Q: What chemical problem does this site on a putative lactone hydrolase from Sphingomonadales pose?

A: A binder must cover exposed methionines and other greasy side chains while accommodating nearby aspartates and polar loop backbone. All structures and binding effects described here are computed, not measured.

Q: The target sequence is: MIRLPEPEVIVEGLTLPECPRWHDGSLIFSDIAAGRIYRLDDDDKAEIIHQEADDFVGGLGVLDGGDLLAVLSKQRKLLRISEDGVSVHADLSDLCRFVLNDMSVHAGRAYVSQPGFDIWADDAHGMPDPTGLILVQPDGSASIAASDMMSPNGMAIAPDGKTLYVAECTAMRITCFDIDAVTGALSNRRLFGMLPDGGIPDGICLDGQGAIWSAVPVAVAGSSIVAGPGVIRMTEGGAVSHLVPVAAGRRALACCLGGQNAEYLYVCTVPDFEGAAAFSASEGCLERVTIG

The starting minibinder, our first parent, is: MKYKKLFKSKEDFIDFQLKFFEELEKNPDKSFKEVFREFAKEQGVELSEEEFQELVSQFVGLMILGEGGNAKAVLETLKRWKKELKEKK

Here is the predicted structure of the unmutated complex.
């Protein structure tokens, strides 16, 4: 296993940075708790490109025409953001009991994850139930593409559009599916790999060699949840080839590859804060490390 | 699959959860899955591998959701749920 350097902080003062996407030469990401979508400019400054006053903004994806899809976590909707304005792309409230979280977009379709509990609540009020992954078609119609998912969160779609990878948080694993090119339907559910040492996967991305980079914010260590190692690179079968550690007292929430030759890994980080402090502190960071 | 197939009532399931998290706290050097598998056998609860993974995932979820992120926090939550269940009666 190769240990890479700690990432360098490039944006600070964020609340809950998440859902980074590299698209057309630039990075976009959410600040979930701030209800914001940011774009990183050429000088590494984060510029607000969208603001929601009354919701948390989660998963992001860019459609072929350049329009942006964004998850409204509490309202359980997808927004479509264009030069001409903002509209509701899909209302997913009939398919999601609690909140929506992450999203991956390919060929005009979106796959949307839901954790199976209210991740914004101060206290547990039920056991996390298995949930469905939601498939949203280009026309905004939606259905359950896969059932019995264990708190699904981060996802990645292979560049050829044929494979979906899903982080199943509470199952401590990455699962993958074949994608039907015509319908977007999922089949051939299978294990990509188990995370080692009780690691809980969050945001993930796929590299050009078919490996998954997974942020691991926390791990199950016996009777306690503890800080995770940072970001791991997992090859098919579960072997960990690389570790990107984060600074002491911080947690990695999500990551994506960027740069003209995928030479950077961008990492969203927060302090080890719990509960309300995580939603109100301005200590979230976007970080970057050279990997290749 | 949930407690409906494996347990006679919601109260029986909460009691199973309470006993498990008590056992987990007594065994801080054992992994979560190791304690769970041993405990389920002790209680005479037969689980398929799929059932085992689903319950482990749901119990891990309770630890993630619980204030403090540990077995003690989960025990307090379960005690509240049991009390609420009795009050509905």
């Amino acid at each position: 296993m190769i240990r890479l350097p700690e990432p360098e902080v490039i944006v600070e003062g964020l609340t809950l940075p998440e859902c980074p996407r590299w698209h057309d030469g630039s990075l976009i990401f959410s600040d979930i708790a701030a209800g914001r979508i940011y774009r990183l400019d050429d000088d590494d400054k984060a510029e607000i490109i969208h603001q929601e006053a009354d919701d948390f903004v989660g998963g992001l994806g860019v459609l072929d025409g350049g329009d942006l899809l964004a998850v409204l976590s509490k309202q359980r909707k997808l927004l479509r953001i264009s030069e001409d304005g903002v509209s509701v792309h899909a209302d997913l409230s009939d398919l999601c009991r609690f909140v929506l979280n992450d999203m991956s977009v390919h060929a005009g379709r979106a796959y949307v994850s839901q954790p199976g509990f209210d991740i914004w609540a101060d206290d547990a009020h039920g056991m996390p139930d298995p949930t469905g992954l939601i498939l949203v078609q280009p026309d905004g119609s939606a259905s359950i593409a896969a059932s019995d998912m264990m708190s699904p969160n981060g996802m990645a779609i292979a560049p050829d559009g044929k494979t979906l990878y899903v982080a199943e948080c509470t199952a401590m694993r990455i699962t993958c599916f074949d994608i039907d090119a015509v319908t977007g339907a999922l089949s051939n559910r299978r294990l990509f790999g188990m995370l080692p040492d009780g690691g809980i996967p969050d945001g993930i991305c796929l590299d050009g060699q078919g490996a998954i980079w997974s942020a691991v914010p926390v791990a199950v260590a016996g009777s306690s949840i503890v800080a995770g190692p940072g970001v791991i690179r997992m090859t098919e079968g579960g072997a960990v080839s690389h570790l990107v550690p984060v600074a002491a007292g911080r947690r990695a929430l999500a990551c994506c590859l960027g740069g003209q030759n995928a030479e950077y890994l961008y990492v969203c980080t927060v302090p080890d804060f719990e509960g309300a402090a995580a939603f109100s502190a301005s200590e979230g960071c976007l970080e970057r490390v050279t990997i290749g | 699959m949930k407690y409906k197939k494996l347990f006679k009532s919601k109260e029986d399931f909460i009691d199973f959860q309470l006993k498990f998290f008590e056992e987990l706290e007594k065994n801080p050097d054992k992994s979560f899955k190791e304690v769970f598998r041993e405990f389920a056998k002790e209680q005479g609860v037969e689980l398929s591998e799929e059932e085992f993974q689903e319950l482990v995932s749901q119990f891990v979820g309770l630890m993630i959701l619980g204030e403090g992120g540990n077995a003690k926090a989960v025990l307090e939550t379960l005690k509240r749920w049991k009390k609420e269940l009795k009050e509905k009666k």

How do they meet?

A: The binder's fourth helix lies against target M127, M150 and T170, and the stretch after it hydrogen-bonds to the backbone of target S223 and I225. Throughout, residues numbered above 100 are the target's and the rest are the binder's.

Q: How does F13W with L62I and M63I fare?

A: It underperforms badly in silico. All three positions keep their partners, but F32 and V60 lose V220. Branched isoleucines may disturb the helix's fit, though no replacement is tested alone.

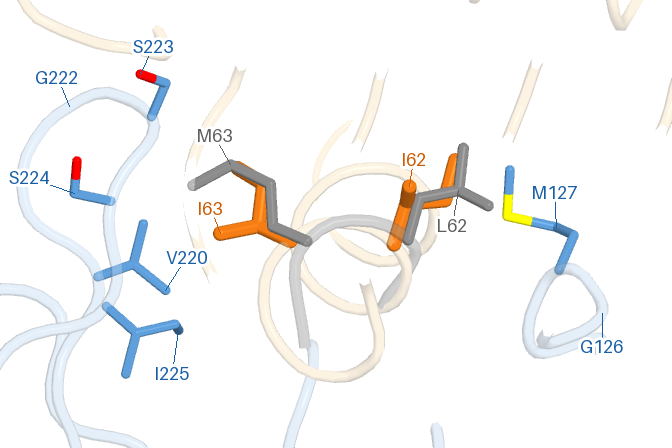
M63I and L62I near target M127 and S223 to I225, with old side chains gray, new ones orange and target residues blue. Only one of the repeated predictions is pictured each time, with dashes for its possible hydrogen bonds; the text counts only contacts that most of the models share.

Q: What about Q58M, M63L and I64L?

A: The variant ties in silico, so the parent stays. Position 58 loses its hydrogen bond to the P128 backbone, and both leucines touch only I225. A new bond from Y3 to D129 may compensate.

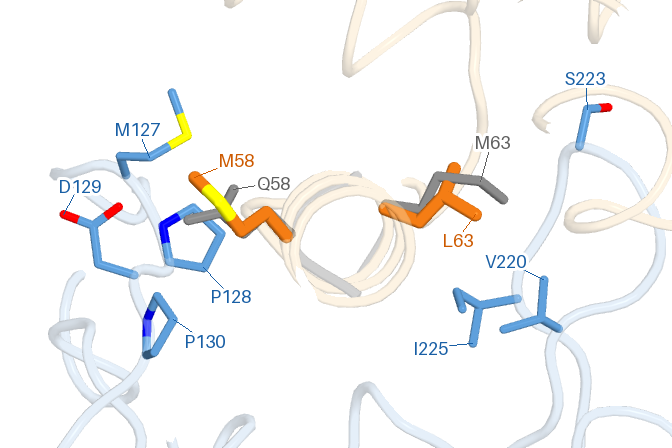
M63L and Q58M near target M127, P128, S223 and I225.

Q: And L24K, E54K and T77I?

A: These underperform by a wide margin in silico. K54 turns a like-charge approach to D148 into a salt bridge, and I77 reaches A124. However, K24 trades packing on G222 and S223 for a backbone hydrogen bond, possibly a poor exchange.

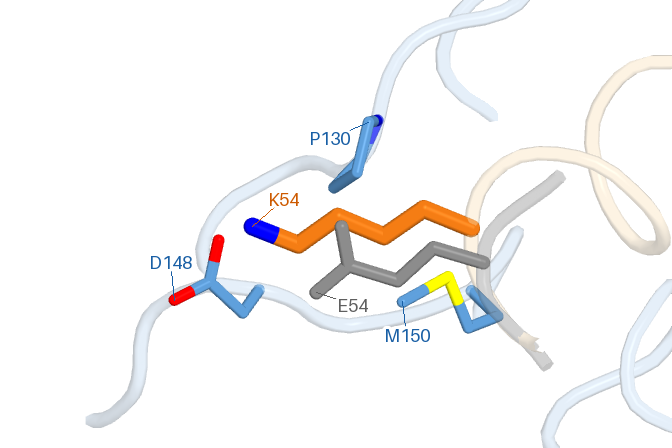
E54K beside target P130, D148 and M150.

Q: What comes of Q58E, V60D and N70L?

A: The variant underperforms severely in silico, with no reliable binding pose. V60 sat against T170 and V220, where burying an aspartate would plausibly be costly.

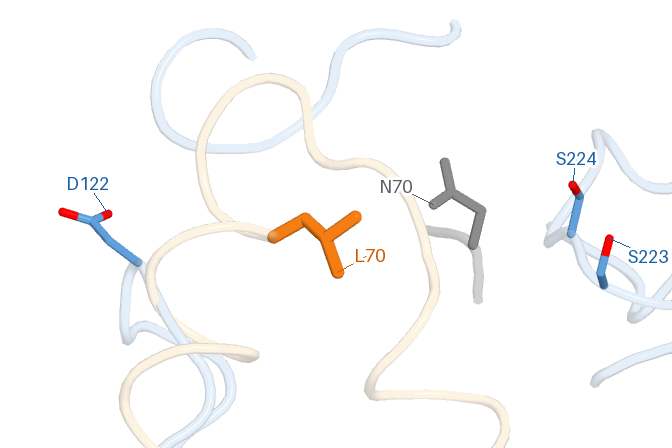
N70L near target D122, S223 and S224, with the variant overlaid on the parent's pose.

Q: How about K30D, F32L, S57F and A71T?

A: In silico, the set greatly underperforms. F57 still meets M150 and T170, but L32 only grazes V220, and T71 loses the backbone hydrogen bond to S223. That edge of the interface seems to loosen.

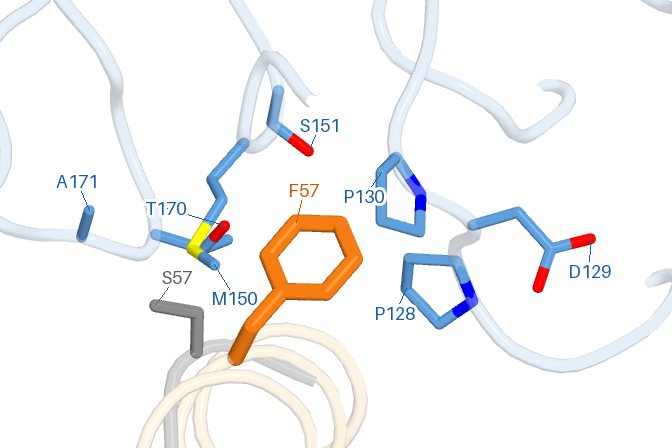
S57F beside target M150, T170 and A171.

Q: What do K2G, K30A, S57F and L62Y do?

A: They heavily underperform in silico, and no trustworthy pose emerges. Positions 2 and 30 had little contact, so crowding by the new rings against M150 and M127 is a reasonable guess.

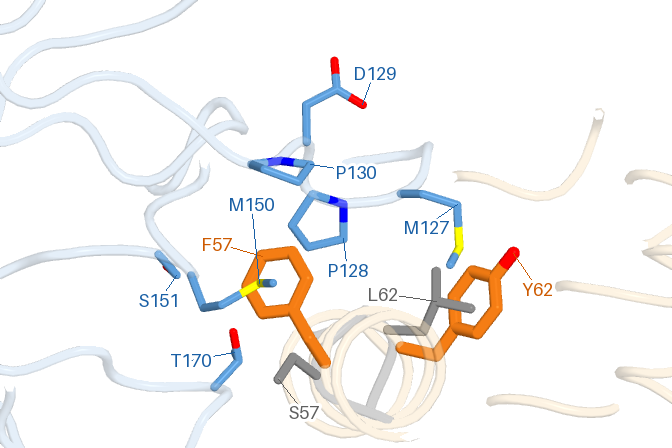
S57F and L62Y near target M127, M150 and T170.

Q: And S57A, I64L and G69R?

A: This variant outperforms in silico and becomes the parent. A57 adds A171 to its partners M150 and T170, and alanine suits a helix. L64 keeps I225 but loses I200. R69 retains the backbone bond to I225 and now packs against it too, despite nearby R251. The added packing may explain the gain, but the credit is shared.

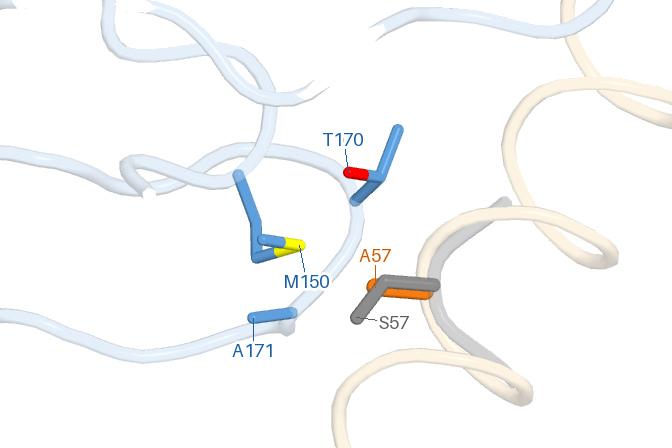
S57A beside target M150, T170 and A171.

Q: What happens with Y3V, L18I and E54K?

A: They draw level in silico and are not kept. Positions 3 and 18 make no lasting contact. K54 again pairs with D148, without evident benefit, perhaps because water weakens exposed salt bridges.

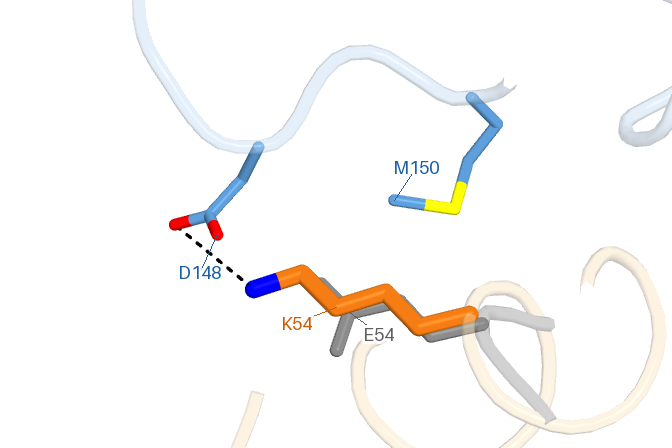
E54K beside target D148 and M150.

Q: And L24V, F32H and T77I?

A: The variant underperforms in silico. H32 adds M172 and I77 reaches A124, but the shorter V24 loses G222. Both variants that replace L24 also carry T77I, so either could be responsible.

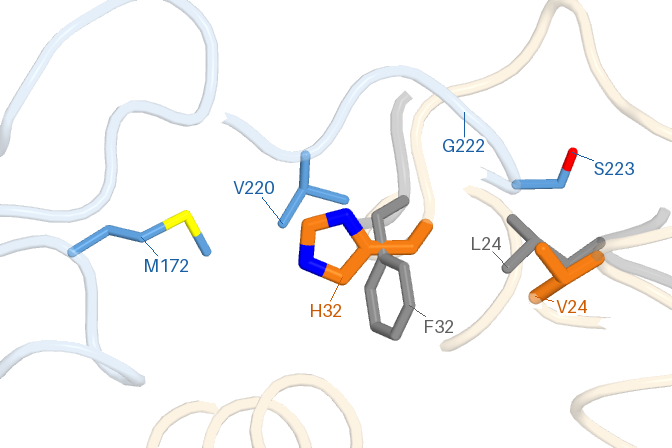
F32H and L24V near target M172, V220, G222 and S223.

Q: How do L65Q, R69K and W81F compare?

A: They match the parent in silico, so it stands. Q65 keeps F117, swaps P128 for A124 and hydrogen-bonds to the H125 and G126 backbone. K69 and F81 preserve their predecessors' packing. The new bonds bring no net gain here.

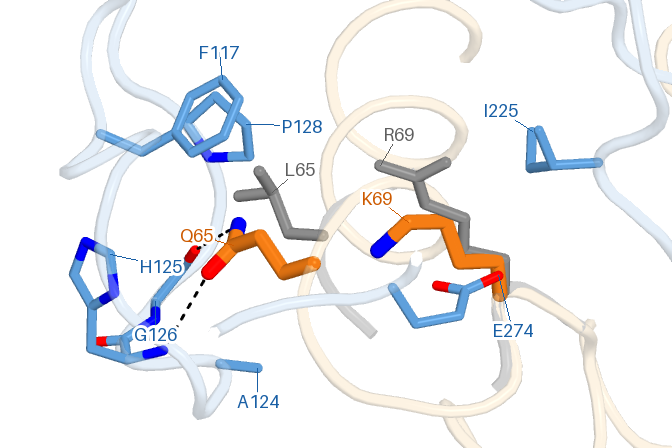
L65Q and R69K near target F117, H125, G126 and I225.

Q: What of Q58P, E67D and N70F?

A: In silico they underperform sharply, and the binder shifts. P58 still touches M127, but proline probably distorts the helix. F70 only brushes S224, where asparagine packed, and V60 loses V220.

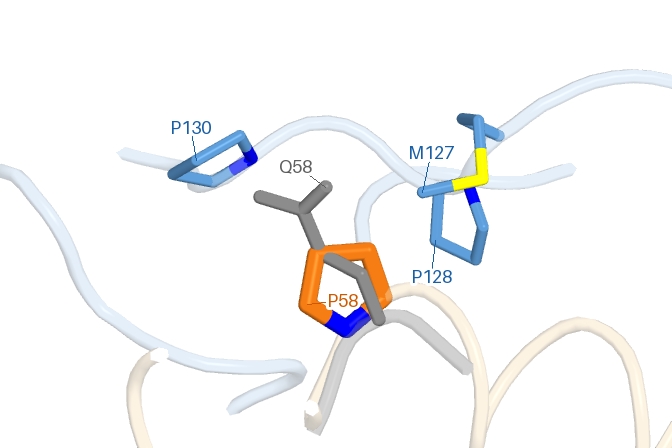
Q58P beside target M127, P128 and P130.

Q: And F32Y, L65I, E67L and A71V?

A: This variant underperforms substantially in silico. Y32 adds M172, I65 trades P128 for D123 and A124, and L67 finds I119, W120 and F279. Yet the pose moves, and positions 69 and 71 lose their backbone bonds, which the new greasy contacts apparently cannot offset.

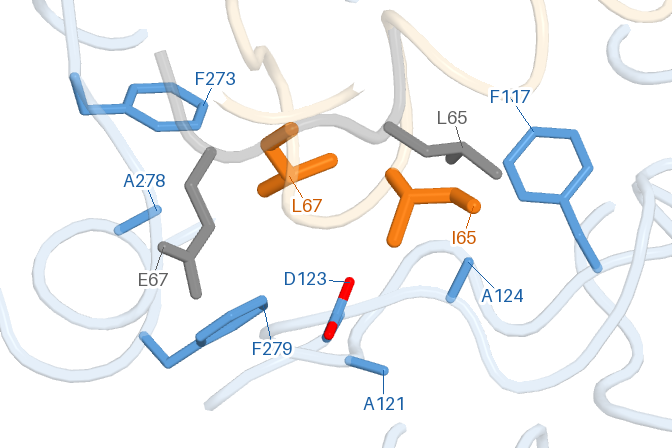
L65I and E67L near target F117, D123, A124 and F279.

Q: How about L47V, L62Y, M63L and W81Y?

A: They underperform by a long way in silico. Y62 adds G126 and Y81 bonds to its backbone, while L63 loses S223 and S224. M63L appeared in an earlier tie, so suspicion leans toward Y62, though the contacts do not settle it.

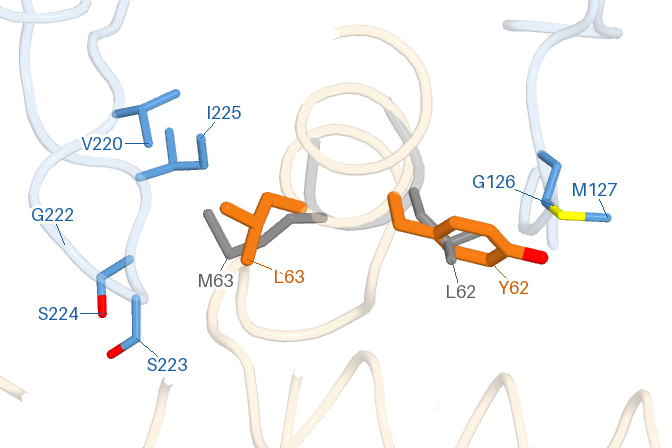
M63L and L62Y near target G126, M127, S223 and I225.

Q: And F32I, Q53E, Q58A and L65Q?

A: Together they outperform the parent in silico and are kept. I32 holds V220, A58 holds M127, and E53 still only skims R173. Q65 bonds to the H125 and G126 backbone and makes a further bond to H125, while Q17 and F59 join in around M127. Since L65Q also appeared in a tie, it cannot take sole credit.

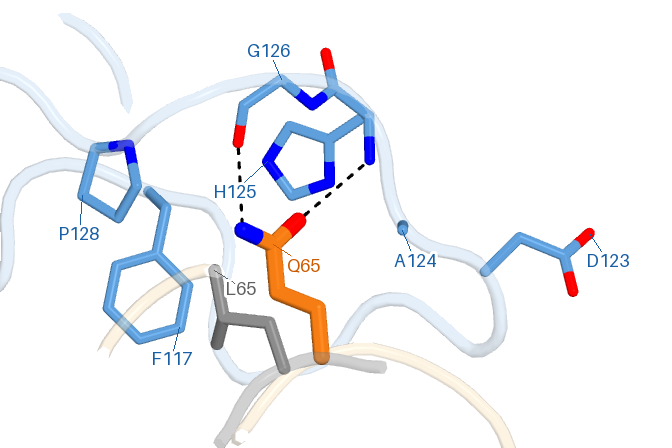
L65Q beside target F117, A124, H125 and G126.

Q: Which design is best overall?

A: That last variant, which carries F32I, Q53E, S57A, Q58A, I64L, L65Q and G69R. It outperforms the start in silico and has a confidently predicted interface.

Its sequence is: MKYKKLFKSKEDFIDFQLKFFEELEKNPDKSIKEVFREFAKEQGVELSEEEFEELVAAFVGLMLQGEGRNAKAVLETLKRWKKELKEKK

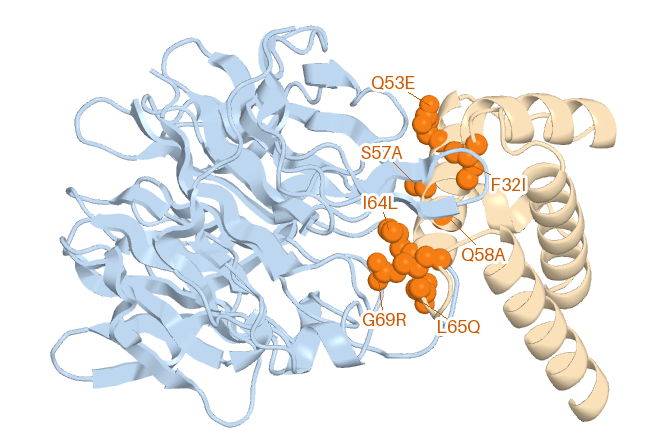
The final complex, with the target pale blue, the binder pale orange and side chains that differ from the start as orange spheres.

Q: What does this target want from a binder?

A: The predictions favor nonpolar cover for M127, from F13, A58, F59 and L62, and a small residue at 57 against M150 and T170. They favor hydrophobic side chains at 32 and 60 for V220, at 63 and 64 for I225, and leucine at 24 beside G222. Glutamine at 65 can satisfy the H125 loop, with an aromatic at 81 alongside. Positions 69 and 71 should keep their backbone bonds to I225 and S223, with a long side chain at 69 and alanine at 71.

Because replacements came in groups, the warnings are tentative: avoid rings at 57 and 62, proline at 58, charge at 60, large hydrophobes at 70 and branching at 71. A salt bridge from 54 to D148 shows no predicted advantage.